# Editing a minibinder for a Flavobacterium hemerythrin domain protein

The target is a hemerythrin domain-containing protein from Flavobacterium.

Target sequence: MSESLPIKRAKELQSITVHHHNGLLLSRKIRIGFNKKIEPKRIKKYVDWYYENQIVPHLQLEEELLFPILGNQNELIKRALTDHRRLRRLFKKSEQIEKTLVQIEEEIESHIRFEEHTLYAEIQKFASVEQLTEIEEAHSKMAFIENEEDQFWN

Starting minibinder: RRRRRRRRRRDRDRDRDREDLEFFIEFFESQLEYSPDLSPELREEIEAFLKDFIEIEKGGGDLDAYIDDIIQLQEALIAELEALNAQ

A model of the two together, with the target as the first chain:
Amino acid sequence: MSESLPIKRAKELQSITVHHHNGLLLSRKIRIGFNKKIEPKRIKKYVDWYYENQIVPHLQLEEELLFPILGNQNELIKRALTDHRRLRRLFKKSEQIEKTLVQIEEEIESHIRFEEHTLYAEIQKFASVEQLTEIEEAHSKMAFIENEEDQFWN
Amino acid sequence: RRRRRRRRRRDRDRDRDREDLEFFIEFFESQLEYSPDLSPELREEIEAFLKDFIEIEKGGGDLDAYIDDIIQLQEALIAELEALNAQ
Repeated sequence: MSESLPIKRAKELQSITVHHHNGLLLSRKIRIGFNKKIEPKRIKKYVDWYYENQIVPHLQLEEELLFPILGNQNELIKRALTDHRRLRRLFKKSEQIEKTLVQIEEEIESHIRFEEHTLYAEIQKFASVEQLTEIEEAHSKMAFIENEEDQFWN
Repeated sequence: RRRRRRRRRRDRDRDRDREDLEFFIEFFESQLEYSPDLSPELREEIEAFLKDFIEIEKGGGDLDAYIDDIIQLQEALIAELEALNAQ
């Protein structure tokens, strides 16, 4: 049991943090698919849906509303933007599906951990109430409805 | 060479499973402490999960069982968030 206090997340960032943890589940679902020897194209079909419906709007919201709080000269933002460019490239690949899926599950997990443990902690130190409210309002318009077509991880 | 590669992947997967579990434990503790919007029912489910995790970890239990619980709890969190956003 950790003796440290739980990581505090501003109320206005709660929904983003909940959706971030769904991104860790994506990584886990890909690994489950490999362990069950699910055809890589079936895994990739779900990953493509998740990218289009969850990742793309999430990355855009971060880049438009969260990252400017620290600014593009901040080293954490530079890392986050580099991660975003790489993730977009990986998700869009249609070749070498199995290798690409391995890279996706590893890199999305690493990126989410960086954002949750390092980047968001820094952003919320400097965010104004008005900035946090704008983020909350923008994110409340983003819906997550799980794809039920082929839940290979079950 | 094949055996070495297979062993490295299994070690990475086990390390990743523990890292995932620890990350979600920290996240769930944060939700209990700081989230104003948890329903009483979901709060109780999270508390029960954390209690059971502590007891089984002491006994060296199988961590794979907790991944299913994490998935269910995370799905419940998403459902509650979507219900709030629909208001």

Every structure and outcome here is a computed prediction, plausible but untested by experiment.

## 1. Ser30 to Met

Changing Ser30 to Met in the binder's first helix gives a poorer predicted binder than the starting design. Serine hydrogen-bonds to the backbone of target Ile7, while methionine only grazes target Arg9, Gln14 and Thr17. The longer side chain has no hydroxyl, and its weak contacts seem a poor substitute.

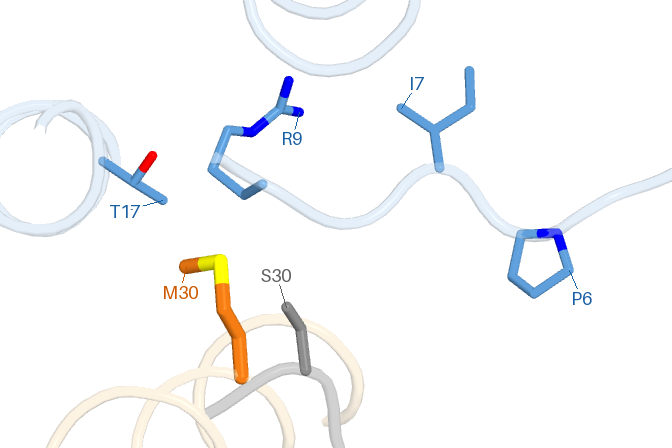
Ser30 to Met near target Pro6, Ile7, Arg9 and Thr17, with the old side chain gray, the new one orange and target residues blue. The close-ups each come from a single predicted structure, whose polar contacts are dashed; the discussion ignores those that don't recur across predictions.

## 2. Phe27 to Lys

With Phe27 changed to Lys, also in the first helix, the variant comes out far behind in the prediction. The phenyl ring rests against target Thr17, Val18 and His21; with lysine, the binder cannot be placed reliably at all. A flexible, charged chain probably cannot replace a broad nonpolar surface here.

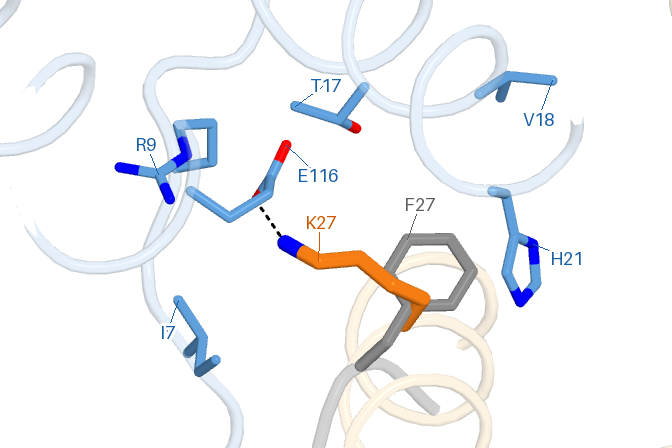
Phe27 to Lys among target residues including Thr17, Val18 and His21.

## 3. Arg9 to Asn, Glu26 to Arg, Asn85 to Gly

This variant changes Arg9 to Asn and Glu26 to Arg in the first helix, and Asn85 to Gly in the third. It is a poorer predicted binder. Position 9 has no lasting target contact either way, and position 26 swaps a brush with target His117 for one with Pro6. Glycine gives up asparagine's contact with target Ser140 and tends to loosen helices, but the blame cannot be assigned to one edit.

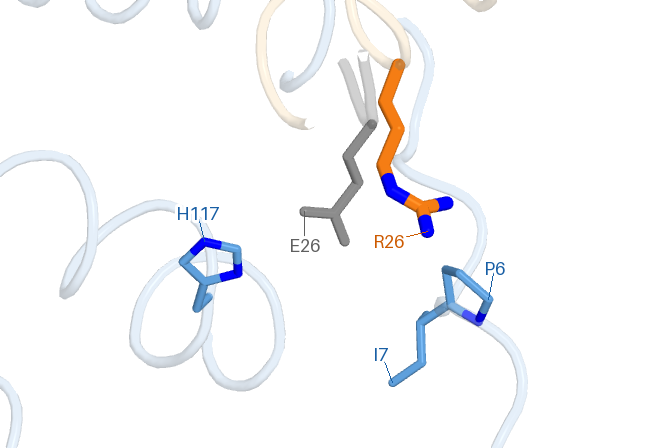
Glu26 to Arg beside target Pro6, Ile7 and His117.

## 4. Ile78 to Tyr

Ile78 to Tyr, in the third helix, comes out behind in the prediction. Isoleucine nestles against target Val18, His19, Asn22 and Phe144. Tyrosine keeps Val18 but otherwise reaches toward target His139, Met142 and Ala143, hydrogen-bonding to the backbone of His139 and Met142. The whole binder shifts, and its Phe23 loses touch with target Arg113 and His117. The ring may be too bulky for the original fit.

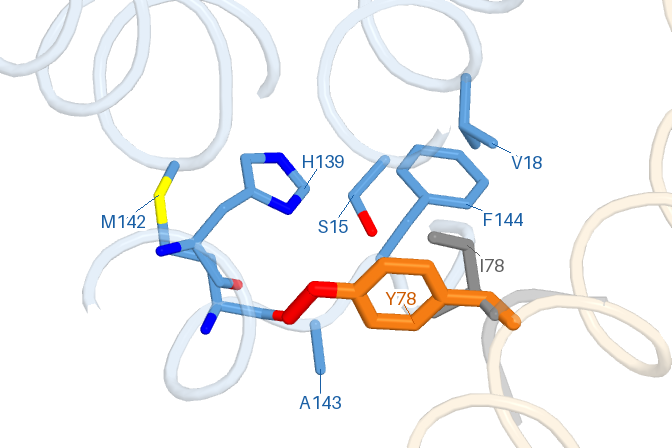
Ile78 to Tyr near target Val18, His139, Met142 and Phe144, with the old binder overlaid on the new pose.

## 5. Asp17 to Asn, Asp20 to Asn, Ser30 to Thr

Changing Asp17 and Asp20 to Asn and Ser30 to Thr, all in the first helix, makes a poorer predicted binder. Asp17 forms salt bridges with target Arg28 and Arg31, and Asp20 with Arg31 and Arg113. The neutral amides offer hydrogen bonds instead: Asn17 to Arg28, and Asn20 to target Glu109 and Arg113. Thr30 loses the bond to target Ile7. Either the missing charge or that lost bond could be responsible.

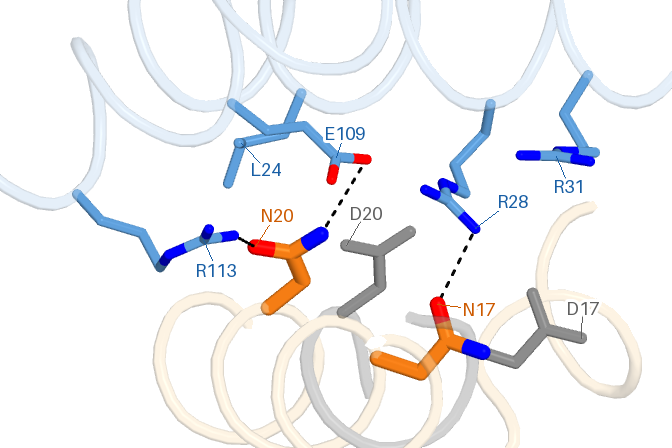
Asp20 to Asn and Asp17 to Asn facing target Arg28, Arg31, Glu109 and Arg113.

## 6. Asp17 to Lys

The edit of Asp17 to Lys alone leaves the variant behind in the prediction. The salt bridges to target Arg28 and Arg31 vanish, and lysine finds no stable partner. Its positive charge is probably unwelcome beside those arginines.

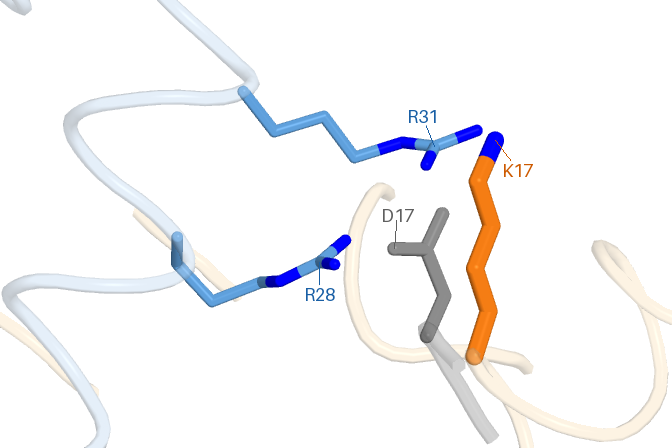
Asp17 to Lys opposite target Arg28 and Arg31.

## 7. Asp17 to Leu

Asp17 to Leu comes out about level in the prediction, so the starting design remains the best design so far. Leucine also gives up the salt bridges, but it leans against target Arg28, whose side chain has a nonpolar stem. This suggests that packing can stand in for charge pairing here, and that lysine's problem goes beyond the missing acid.

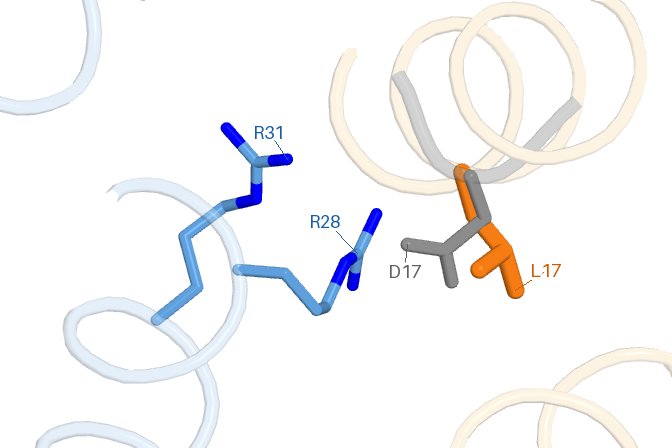
Asp17 to Leu alongside target Arg28 and Arg31.

## 8. Arg16 to His

Editing Arg16 to His in the first helix yields a poorer predicted binder. Arginine forms salt bridges with target Glu105 and Glu109 and lies against target Arg31 despite their like charges. Histidine is left with a backbone hydrogen bond to target Arg113. Shorter and mostly neutral, it seems unable to engage the acidic patch.

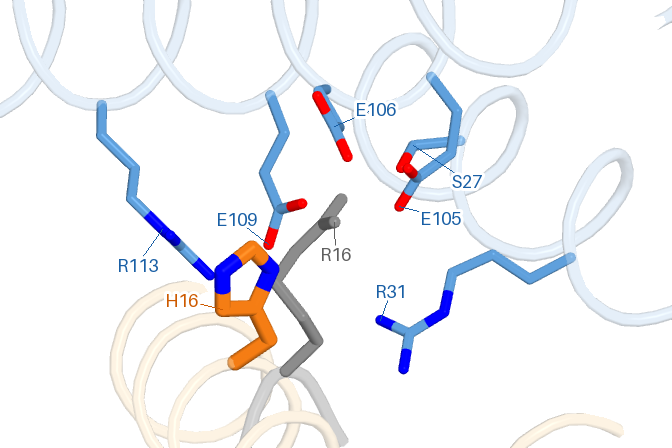
Arg16 to His near target Arg31, Glu105, Glu109 and Arg113.

## 9. Gln74 to Ile

With Gln74 changed to Ile in the third helix, the variant comes out ahead in the prediction and becomes the best design so far. Glutamine hydrogen-bonds to target Asn22 and the backbone of Val18, and touches His21, Asn22 and Leu25. Isoleucine keeps that packing without the hydrogen bonds. Burying an amide means stripping away its water, so a nonpolar side chain may fill this spot more cheaply.

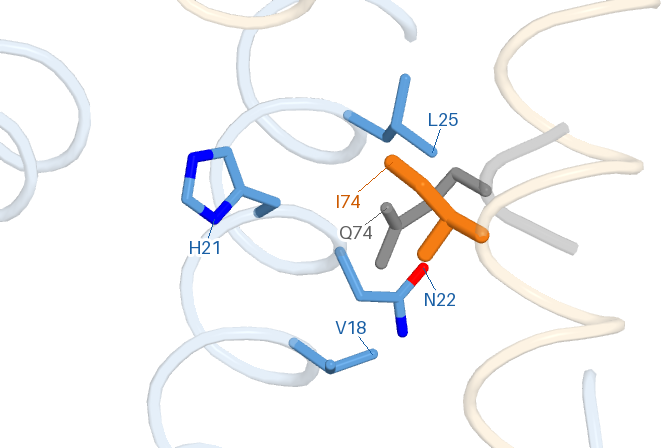
Gln74 to Ile against target Val18, His21, Asn22 and Leu25.

## 10. Phe23 to Asp, Phe24 to His, Ile74 to Val

Phe23 to Asp and Phe24 to His in the first helix, together with Ile74 to Val in the third, make a poorer predicted binder than the Ile74 design. Asp23 trades broad aromatic packing for a salt bridge to target Arg113 and a hydrogen bond to His117, still touching Leu24. His24 hydrogen-bonds to target His21 but loses Leu25, while Val74 keeps only Leu25. Thinner nonpolar coverage of this target helix may be the cost, though no edit is isolated.

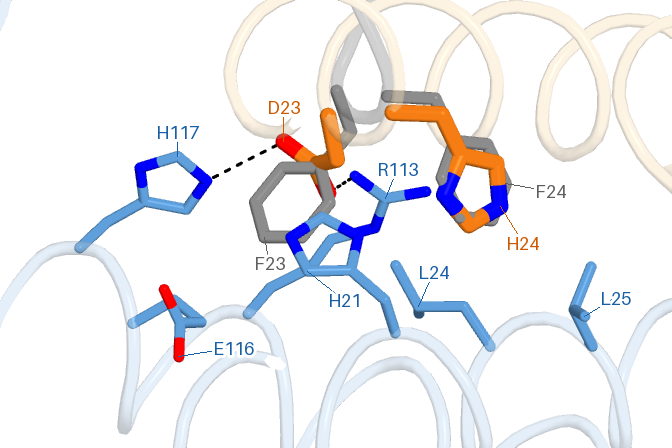
Phe23 to Asp and Phe24 to His near target His21, Leu24, Leu25, Arg113 and His117.

## 11. Ser30 to Val

The variant changing Ser30 to Val falls behind in the prediction. Valine touches target Pro6 but cannot hydrogen-bond to Ile7, and binder Tyr34 loses its packing on both. Met, Thr and Val are all bulkier than serine, which hints that a small side chain sits best beside this target loop.

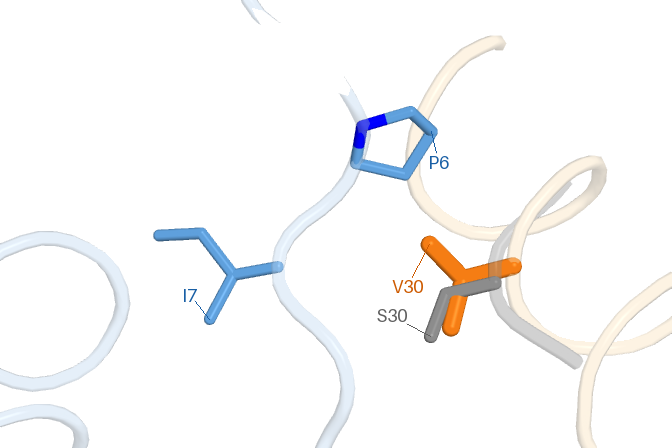
Ser30 to Val next to target Pro6 and Ile7.

## 12. Arg16 to Lys, Leu77 to Phe, Glu82 to Arg

Combining Arg16 to Lys in the first helix with Leu77 to Phe and Glu82 to Arg in the third gives a much poorer predicted binder. Lys16 retains the salt bridges but no longer lies against target Arg31 and Glu106. Phe77 makes firmer contact with target Val18. Arg82 touches target Phe144 but loses glutamate's hydrogen bond to its backbone. These modest differences do not explain so large a drop.

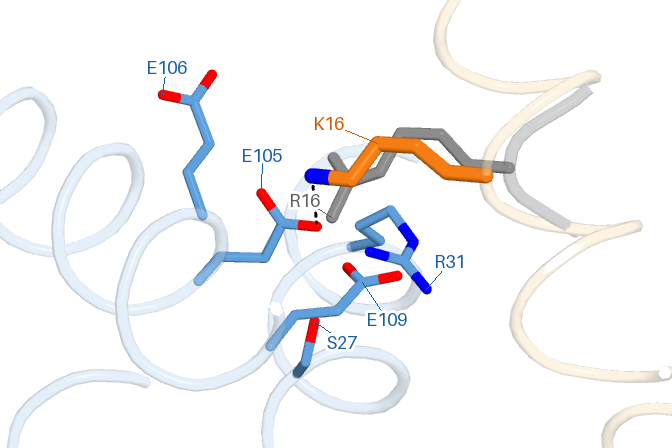
Arg16 to Lys among target Arg31, Glu105, Glu106 and Glu109.

## 13. Ser35 to Ala

Ser35 to Ala, in the loop after the first helix, leaves the prediction essentially unchanged and is not kept. Either residue only skims target Gln14, so the hydroxyl appears to contribute little.

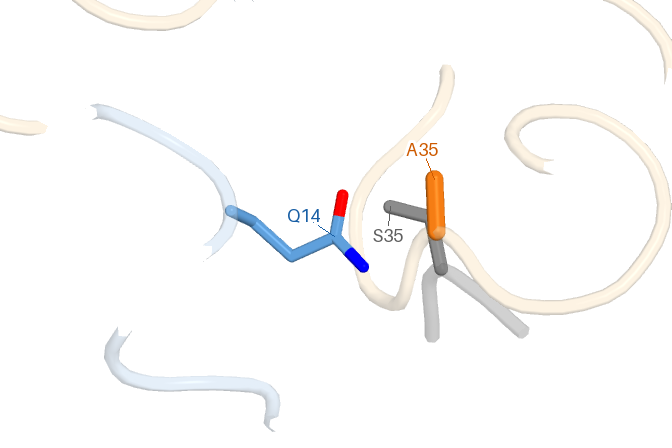
Ser35 to Ala near target Gln14.

## 14. Asp20 to Glu, Phe23 to Asp, Asn85 to Met

Asp20 to Glu and Phe23 to Asp in the first helix, plus Asn85 to Met in the third, produce a better predicted binder. All are carried forward with Ile74 as the best design so far.

The longer Glu20 pairs with target Arg28 and Arg31, where aspartate pairs with Arg31 and Arg113. Asp23 takes up Arg113 and hydrogen-bonds to target His117, in place of phenylalanine's packing. Met85 extends the contact with target Ser140 to Glu136. The acids may cover the arginines better together, but no edit can claim the gain alone. Asp23 also appears in variant 10, so its value may depend on the accompanying edits.

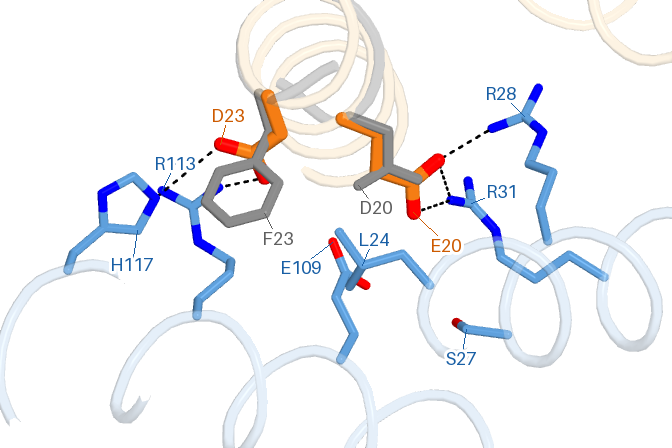
Phe23 to Asp and Asp20 to Glu facing target Arg28, Arg31, Arg113 and His117.

## 15. Ile71 to Val

Trimming Ile71 to Val in the third helix puts the variant ahead in the prediction, and the edit is kept. Isoleucine contacts target Leu25 and Lys29, whereas valine contacts Glu146. Binder Asp62 gains a salt bridge to target Arg28, Asp64 meets target Ile32, and Ile67 moves from Arg28 to target Trp153. The smaller side chain may let this region settle differently, apparently outweighing the lost hydrogen bonds from binder Asp23 and Ser30.

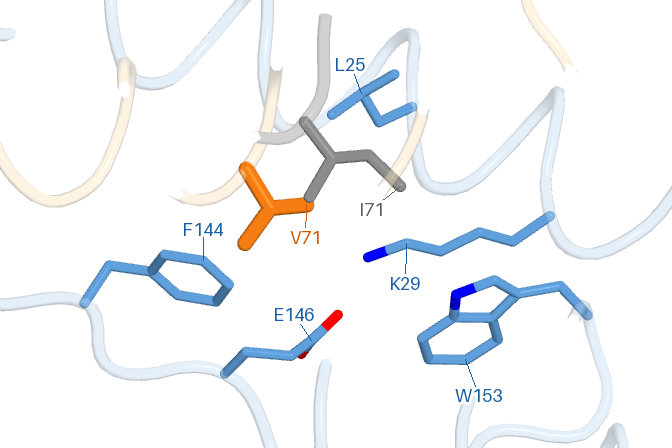
Ile71 to Val among target Leu25, Lys29, Phe144, Glu146 and Trp153.

## The final design

The best design overall carries Asp20 to Glu, Phe23 to Asp, Ile71 to Val, Gln74 to Ile and Asn85 to Met. It is a far better predicted binder than the starting design, and its interface is modelled with confidence.

Final sequence: RRRRRRRRRRDRDRDRDREELEDFIEFFESQLEYSPDLSPELREEIEAFLKDFIEIEKGGGDLDAYIDDIVQLIEALIAELEALMAQ

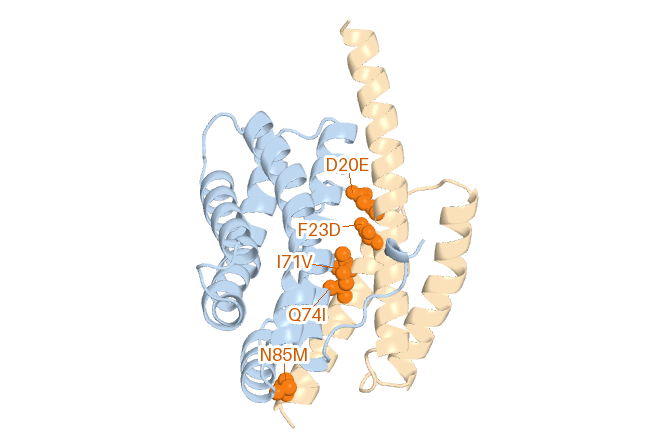
The final complex, with the target pale blue, the binder pale orange and side chains that differ from the start as orange spheres.

## What this target wants

The predictions favor a nonpolar center covering the target helix from Thr17 to Leu25. Binder Phe24 and Phe27 supply aromatic rings, with aliphatic side chains at 74 and 78 and the smaller valine at 71. Met85 extends the contact to target Glu136, Glu137 and Ser140, though it is never tested alone.

Beside that center, they favor complementary charges: binder Arg16 toward target Glu105 and Glu109, and acids at 17, 20 and 23 toward target Arg28, Arg31 and Arg113. Leucine serves about as well at 17. Serine remains the preferred residue at 30, although its hydrogen bond is absent from the final model.

The predictions argue most strongly against lysine at binder position 27. They also disfavor lysine at 17, histidine at 16, tyrosine at 78, bulkier side chains at 30, and the combination of Lys16, Phe77 and Arg82.